# Reading nanobody substitutions against a DUF4248 protein

The target is a DUF4248 domain-containing protein from Spirosoma arboris: MALYKYRACFMTDIAKRAGYNDVTLFQCCLTPDDWIEMIKLGWVPYRKKMNPPVVQYLMDKFVPGYDH

The starting binder is a nanobody (VHH): QVQLQESGGGLVQAGGSLRLSCAASGRTSSINAMGWFRQAPGKEREFVATIIWSVGITYYTDSVKGRFTISRDNAKNTVYLQMNSLKPDDTAVYYCAALDGSITTGSGDDDVDYWGQGTQVTVSS

Here is the predicted structure of the unmutated complex.
């Protein structure tokens, strides 16, 4: 059982929490290393819903201090 | 409101090469990935390759790694699939696929928002 702070969600959910109305603007903030790390953490590029490890990675980087 | 136009399919002998093209038109600004799926007769459609549009990072199904290369032309909104060392098992209809990052629906094994019409690839022995 994986014990992650965040459940699976979409990139648009993270973008909104980071203060973006447009997910494409948020995605422009991701570096190539971020995309590689997401894949290493188990994200599959043809799926939109991101697994908890990926969500935690992005939330920790772009939305520090977020509390559910 | 995205249309995908595929080309480049055909008949080729085993060991040969083909290059598929897929041009995207319409409202493409929110497309965050493009790629290819294929469907052989009597089988379910399966993933082949994707490219993350903004950064050019690629991802392949295991059976095509080292033989197929996905690439893009940003100016033409076009994705390519270079298929080398083709095998009879590669025979299928190849579908171009695009993912719209602004669309949050989907819960299956793939979340493709737009499909092309398909192009037939036949690899003879």
């Amino acid at each position: 059982m994986a014990l992650y702070k965040y459940r699976a969600c979409f990139m648009t959910d993270i973008a909104k929490r980071a203060g973006y109305n447009d997910v494409t603007l948020f995605q422009c903030c991701l570096t190539p290393d971020d995309w590689i790390e997401m894949i290493k953490l188990g994200w599959v590029p043809y799926r939109k819903k991101m697994n908890p490890p990926v969500v935690q990675y992005l939330m920790d980087k772009f939305v520090p201090g977020y509390d559910h | 409101q995205v249309q995908l136009q595929e080309s480049g399919g055909g008949l080729v002998q085993a060991g040969g090469s083909l290059r598929l093209s897929c041009a995207a038109s319409g409202r493409t600004s929110s497309i965050n990935a493009m790629g290819w799926f294929r469907q052989a007769p009597g089988k379910e459609r399966e993933f082949v390759a994707t490219i993350i549009w903004s950064v050019g990072i690629t991802y392949y199904t295991d059976s095509v790694k080292g033989r197929f290369t996905i690439s893009r032309d940003n100016a033409k909104n076009t994705v390519y699939l270079q298929m080398n060392s083709l095998k009879p098992d590669d025979t299928a209809v190849y579908y171009c696929a695009a993912l719209d990052g602004s669309i949050t629906t989907g819960s299956g094994d793939d979340d493709v928002d737009y499909w092309g019409q398909g192009t037939q690839v036949t690899v003879s022995s």

The target site combines helical residues, including Thr12, Gln27, Pro32, Trp35 and Ile39, with loop residues, including Phe10, Trp43 and the stretch Pro45, Tyr46, Arg47 and Lys48. Initially, the binder's CDR2 covers the hydrophobic patch around Trp35, its framework residues Phe37 and Phe47 lie against Tyr46, and CDR3 aspartates pair with Arg47 and Lys48.

Every structure and binding outcome here comes from computational prediction, not measurement. Numbering is sequential along each chain and follows no antibody scheme. All substitutions are in the binder, and each mutant is compared with the parent, the best design up to that point.

## 1. p.Thr105Gln

What does a longer polar side chain do at this CDR3 position?

It is predicted to leave binding about unchanged, and the starting design remains the parent. Thr105 only grazes the target's Lys48. Glutamine also brushes target Phe10, but makes no firm contact with either residue.

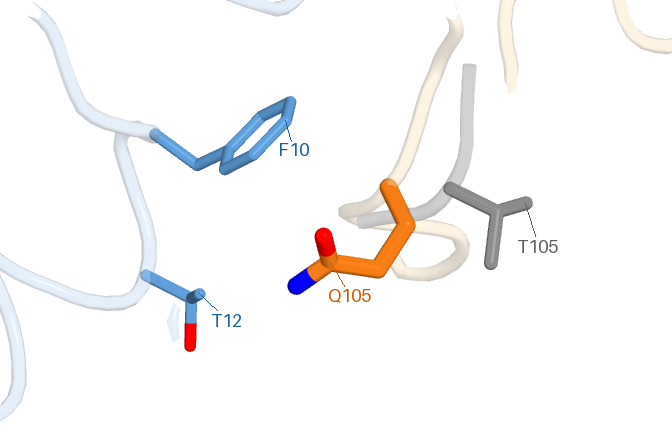
The p.Thr105Gln substitution near Phe10 and Thr12, with the old side chain gray, the new one orange and target residues blue. Throughout, dashed lines are the polar contacts of just the one model drawn; the discussion ignores those that don't recur across predictions.

## 2. p.Ser54Asn + p.Ile103Met

How does the binder fare with an amide in CDR2 and methionine in CDR3?

The pair is predicted to be tolerated without benefit, so the parent stands. Ser54 skims the target's Trp35, whereas Asn54 hydrogen-bonds to the backbone of target Gln27. Position 103 bonds to target Lys48 through its main chain, which methionine can do as well as isoleucine.

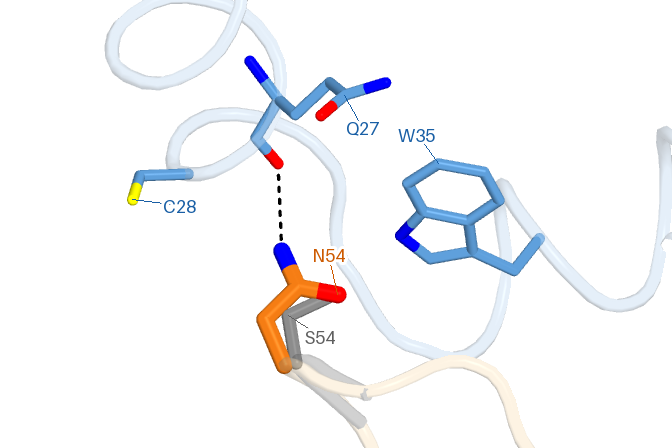
The p.Ser54Asn substitution with target Gln27, Cys28 and Trp35.

## 3. p.Asn32Leu + p.Leu99Glu

What happens when CDR1 gains a leucine and CDR3 trades one for glutamate?

This mutant is predicted to stabilize the complex and becomes the parent. Asn32 scarcely reaches the target's Gln27, while Leu32 packs against both Gln27 and Trp35, a plausible fit for a nonpolar side chain. Glu99 keeps leucine's contact with target Tyr46, hydrogen-bonds to its backbone and also lies against Lys48.

Binder Thr50 gains a hydrogen bond to Tyr46, and binder Asp111 and Val112 close around it, although some peripheral packing disappears. Neither substitution can be credited alone.

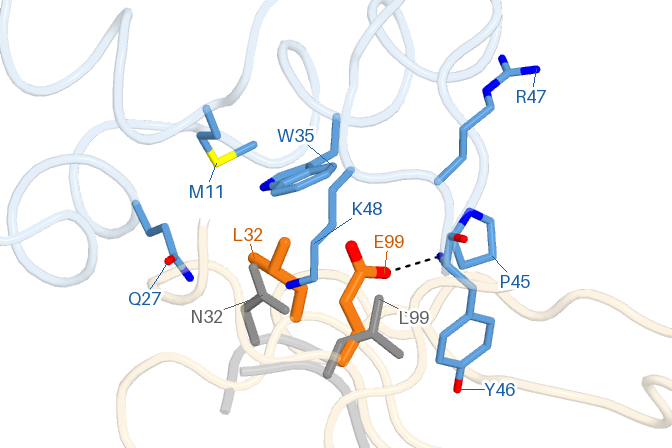
The p.Asn32Leu + p.Leu99Glu substitutions with target Gln27, Trp35, Tyr46 and Lys48.

## 4. p.Glu99Val

How does valine compare with glutamate at position 99?

Predicted binding is much the same, and Glu99 stays. Valine still packs against the target's Tyr46 and Lys48 but cannot make the side-chain hydrogen bond. Binder Thr50 also loses its hold on Tyr46, while binder Leu32, Ile57 and Tyr59 gain hydrophobic contacts. These shifts may offset one another, and the charge at position 99 appears dispensable.

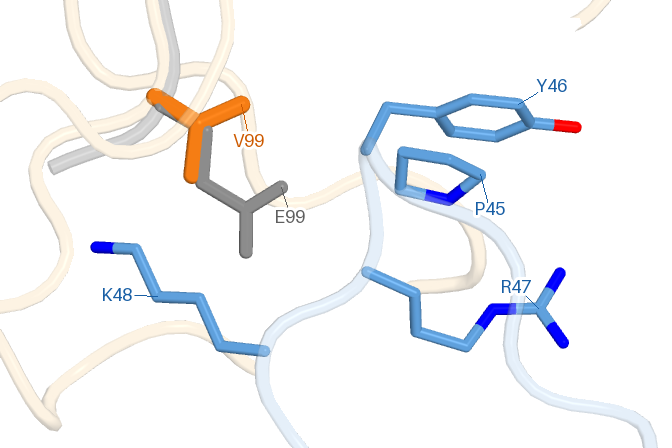
The p.Glu99Val substitution beside the target's Pro45 to Lys48 stretch.

## 5. p.Ala33Trp + p.Ser54Asp

What follows from tryptophan in CDR1 together with aspartate in CDR2?

The combination is predicted to be severely damaging and is discarded. In the parent, Ala33 rests against the target's Tyr46 and Ser54 lightly touches Trp35. The mutant has no reliably modelled binding position, so its contacts cannot be interpreted. Crowding by the indole ring or a charge near a hydrophobic patch could be responsible.

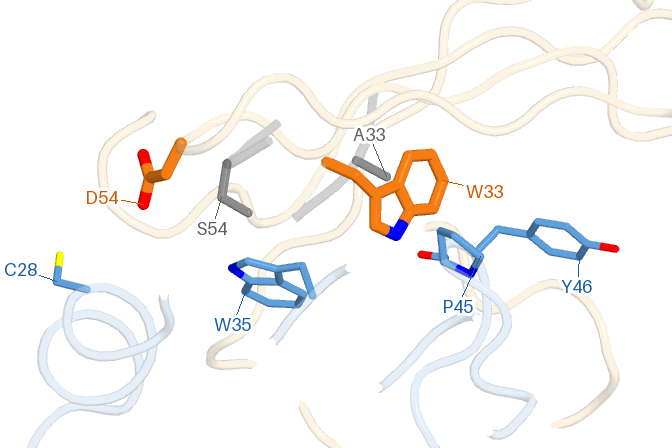
The p.Ala33Trp + p.Ser54Asp substitutions with target Cys28, Trp35, Pro45 and Tyr46.

## 6. p.Asp100Asn + p.Thr104Ser

What is the effect of removing a charge and a methyl group from CDR3?

Both are predicted to be tolerated together, with no gain over the parent, which is kept. Asn100 preserves the main-chain hydrogen bond to the target's Lys48, which needs no negative charge. Ser104 retains threonine's packing against target Thr12, adds a hydrogen bond to it and contacts Phe10. An extra hydrogen bond may yield little when it replaces bonds to water.

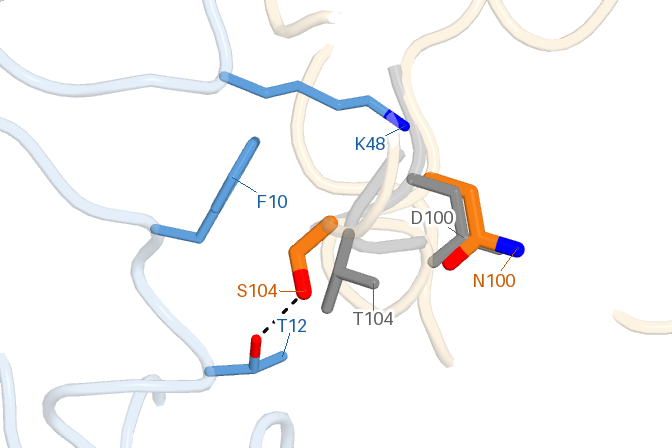
The p.Asp100Asn + p.Thr104Ser substitutions with target Phe10, Thr12 and Lys48.

## 7. p.Ser54Asn + p.Thr105Gln

How do these two amides behave together on the current parent?

They are predicted to improve binding, and both are carried forward. The contacts do not explain why. Position 54 trades a faint touch on the target's Trp35 for one on Cys28, position 105 brushes Phe10 as well as Lys48, and binder Asp100 loses its main-chain bond to Lys48. Each appeared earlier in a neutral mutant, so their pairing or the changed background may matter.

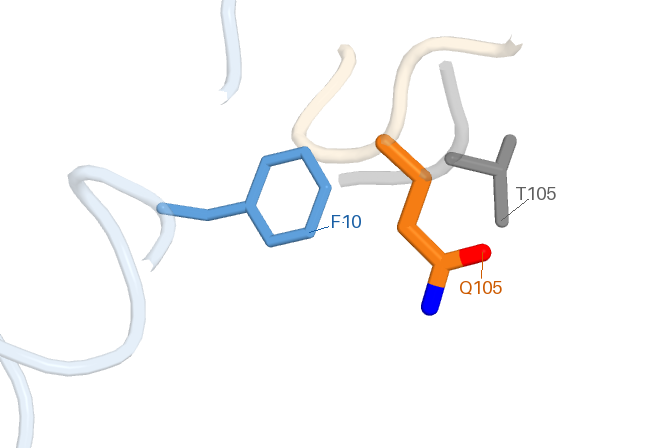
The p.Thr105Gln substitution beside target Phe10.

## 8. p.Met34Val + p.Asp109Leu

What comes of shortening a CDR1 methionine and replacing a CDR3 acid with leucine?

The complex is predicted to be about as stable as before, so neither is adopted. Valine, like methionine, hardly reaches the target's Tyr46. Leu109 gives up aspartate's salt bridge with target Arg47 and only skims it. That ion pair seems to contribute little, perhaps because water competes for both charges.

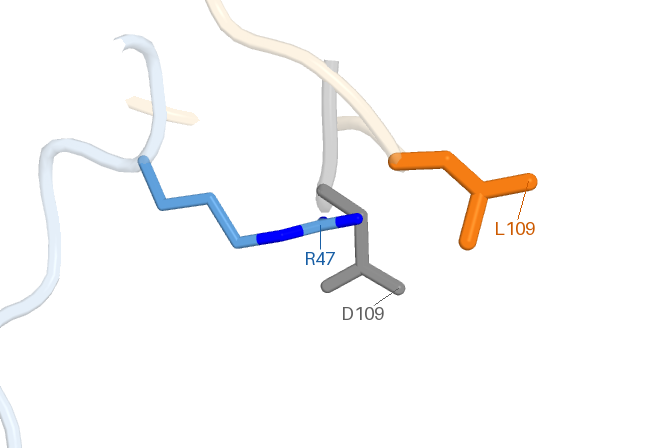
The p.Asp109Leu substitution beside target Arg47.

## 9. p.Ala33Trp

What does tryptophan at position 33 do by itself?

It is predicted to impair binding, and alanine is retained. In this parent, Ala33 just grazes the target's Tyr46. Trp33 packs against target Pro45 and hydrogen-bonds to its backbone, and binder Leu32 regains contact with Gln27. However, binder Gly35 and Thr50 lose their hydrogen bonds to Tyr46. The large ring probably displaces the target loop from its seat, and may also have contributed to the outcome of mutant 5.

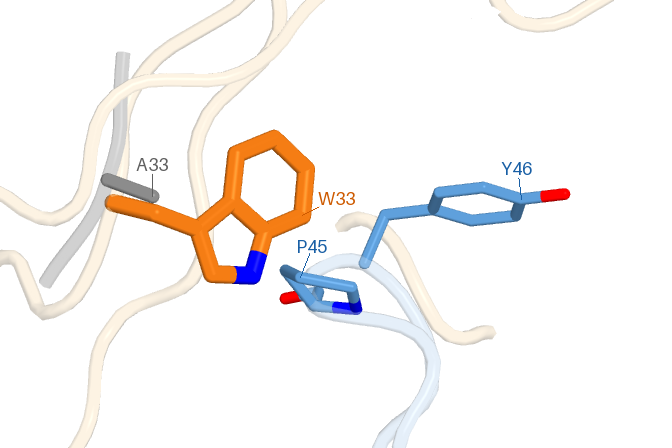
The p.Ala33Trp substitution with target Pro45 and Tyr46.

## 10. p.Tyr59Leu

How does an aliphatic side chain compare with an aromatic one at this CDR2 position?

Leucine is predicted to be advantageous, making this mutant the parent. Both side chains pack against the target's Ile39 and Pro45, so the contacts alone do not account for the gain. A smaller, wholly nonpolar group may fit this hydrophobic surface more comfortably.

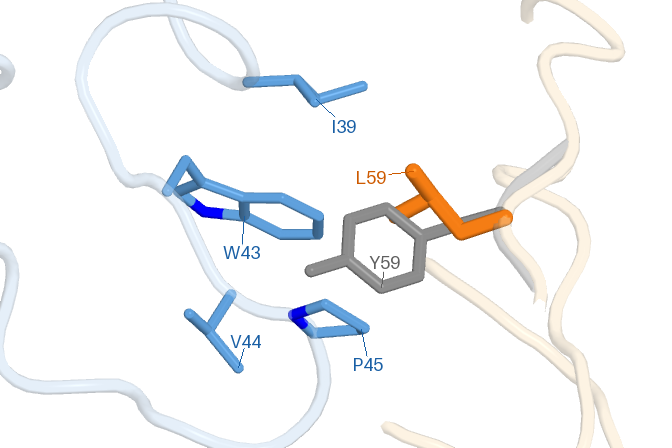
The p.Tyr59Leu substitution with target Ile39, Trp43, Val44 and Pro45.

## 11. p.Gly106Lys

What happens when a CDR3 glycine becomes a long, positive residue?

No clear change in binding is predicted, and the parent is unchanged. Gly106 lies at the fringe of the target's Phe10 and Lys48, and lysine keeps only the faint Lys48 contact. Binder Glu99 stops packing against Lys48. The new charge probably has room to point into solvent.

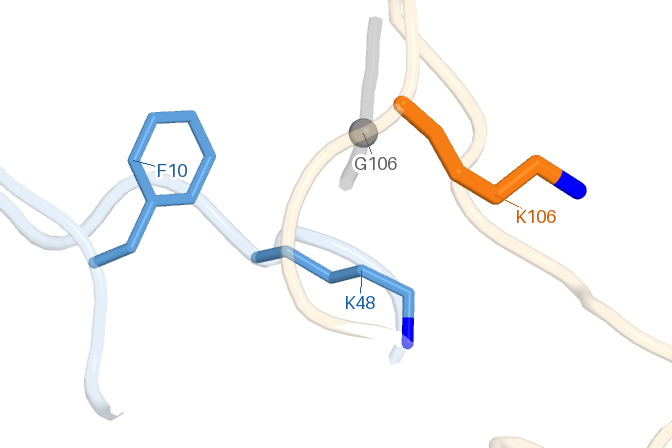
The p.Gly106Lys substitution with target Phe10 and Lys48.

## 12. p.Met34Tyr + p.Gly35Arg

How do larger side chains at neighboring CDR1 positions affect the complex?

They are predicted to destabilize it greatly and are not kept. Tyr34 has no consistent target contact, where methionine brushed the target's Tyr46. Arg35 packs against target Pro45 and bonds to its backbone, but glycine's main-chain bond to Tyr46 is gone. Binder Thr50 also releases Tyr46, and binder Leu32 slides from Trp35 toward Thr24 and Gln27. Arginine may fill space that Tyr46 needs, though Tyr34 could share the blame.

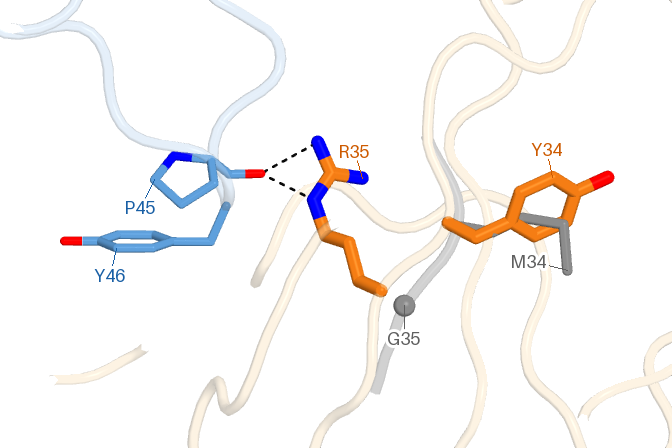
The p.Met34Tyr + p.Gly35Arg substitutions near target Pro45 and Tyr46, with the old binder laid onto the new pose.

## 13. p.Ala33Leu

What does leucine do at position 33?

It is predicted to improve binding and joins the parent. Where alanine only grazes the target's Tyr46, Leu33 packs against Trp43, Pro45 and Tyr46, with no contacts lost elsewhere. Taken with the tryptophan mutants, this suggests a hydrophobic space that alanine underfills and an indole ring overfills.

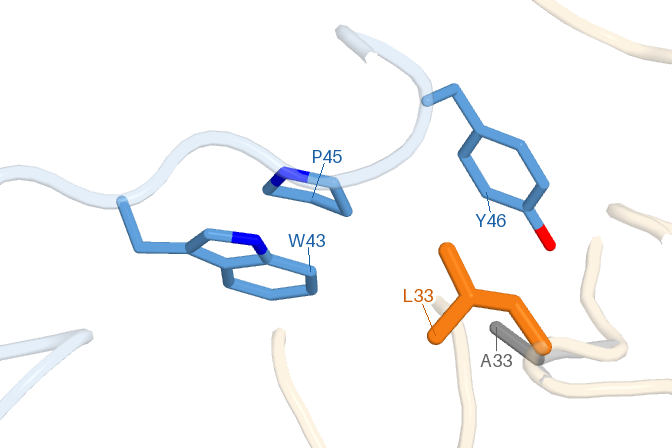
The p.Ala33Leu substitution with target Trp43, Pro45 and Tyr46.

## 14. p.Glu99Trp

How does an aromatic ring fare at position 99 of CDR3?

A large loss of binding is predicted, so Glu99 remains. Glutamate lies against the target's Tyr46 and Lys48, whereas Trp99 packs against Pro45 and bonds to its backbone. Binder Leu33, Gly35 and Thr50 lose their packing or hydrogen bonds with Tyr46. Since valine is tolerated here, bulk is a likelier cause than the missing charge. As in mutants 9 and 12, new contact with Pro45 accompanies a loosened Tyr46.

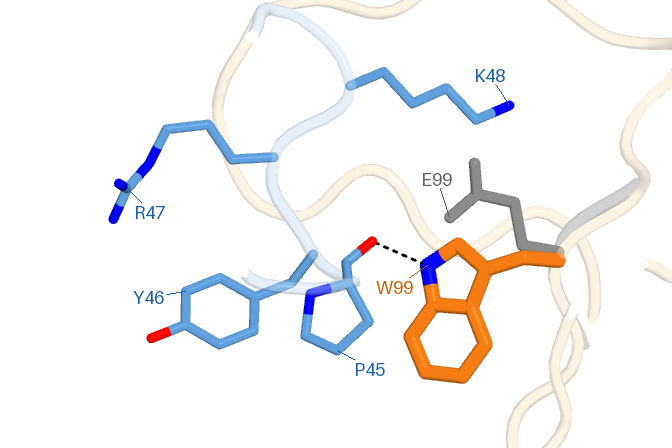
The p.Glu99Trp substitution beside the target's Pro45 to Lys48 stretch.

## 15. p.Ala98Val + p.Ile103Glu

What results from adding a branched side chain and an acid to CDR3?

The predicted effect is neutral, and the parent is retained. Val98 is as marginal to the target's Tyr46 as alanine is. Glu103 keeps the main-chain bond to target Lys48 but forms no salt bridge. Isoleucine, methionine and glutamate all support that bond, suggesting that loop position matters more here than side-chain identity.

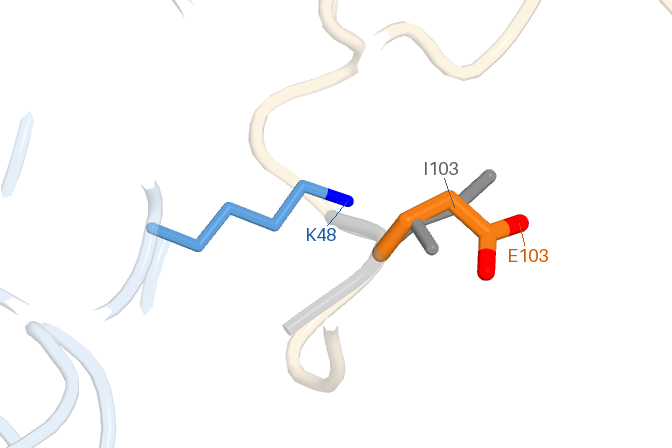
The p.Ile103Glu substitution beside target Lys48.

## 16. p.Ala97Ile + p.Val112Gln

What happens when one end of CDR3 becomes bulkier and the other more polar?

This mutant is predicted to be damaging and is set aside. Ile97 packs against the target's Tyr46 as alanine does, but Gln112 abandons valine's contact with it and merely brushes Lys48. Binder Leu59 loses target Trp43 and Pro45, and binder Ile103 loses its bond to Lys48. A new salt bridge from binder Glu99 to Lys48 and packing of binder Gln105 against Thr12 apparently do not compensate. Crowding at 97, polarity at 112 or both could be at fault.

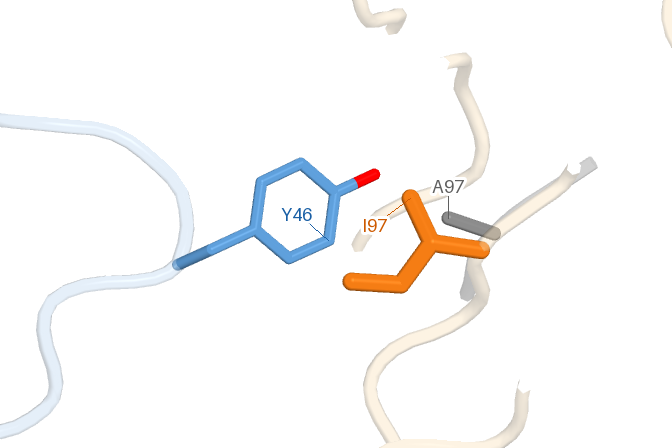
The p.Ala97Ile substitution beside target Tyr46.

## What the target asks of a binder

The best design is mutant 13, which carries p.Asn32Leu + p.Ala33Leu + p.Ser54Asn + p.Tyr59Leu + p.Leu99Glu + p.Thr105Gln. Its interface is modelled with confidence, and it is predicted to bind far better than the starting design.

Its sequence is: QVQLQESGGGLVQAGGSLRLSCAASGRTSSILLMGWFRQAPGKEREFVATIIWNVGITLYTDSVKGRFTISRDNAKNTVYLQMNSLKPDDTAVYYCAAEDGSITQGSGDDDVDYWGQGTQVTVSS

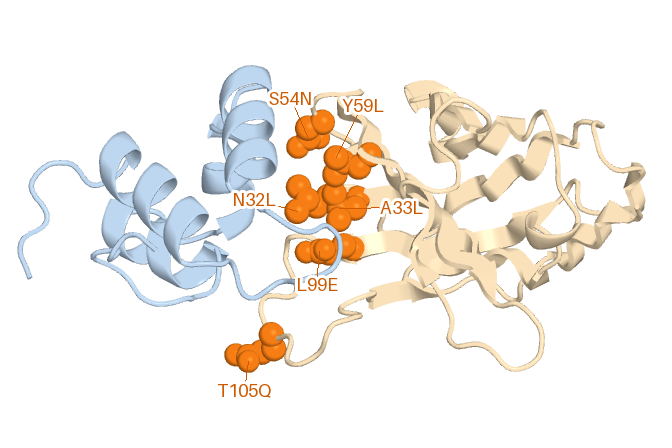
The whole final complex, with the target pale blue, the binder pale orange and side chains that differ from the start as orange spheres.

The predictions favor a snug enclosure for the target's Tyr46. Binder Leu33, Phe37, Phe47, Ala97, Glu99 and Val112 pack around it, while Gly35, Thr50 and Asp111 supply hydrogen bonds. They also favor medium-sized aliphatic residues over the target's Pro32, Trp35, Ile39, Trp43 and Pro45, provided by binder Leu32, Leu33, Ile52, Val55, Ile57 and Leu59.

The target's Lys48 is held by binder Asp111, a salt bridge from Asp113 and the main chain of residue 103. Binder positions 100, 103, 104, 106 and 109 appear permissive, and Asn54 with Gln105 is favored as a pair for unclear reasons.

The predictions argue against tryptophan at binder positions 33 and 99 and, less certainly because the substitutions were paired, against bulk at 35 or 97 and a polar residue at 112. They favor filling the hydrophobic space beside the target's Tyr46 only as far as leaves that residue in place.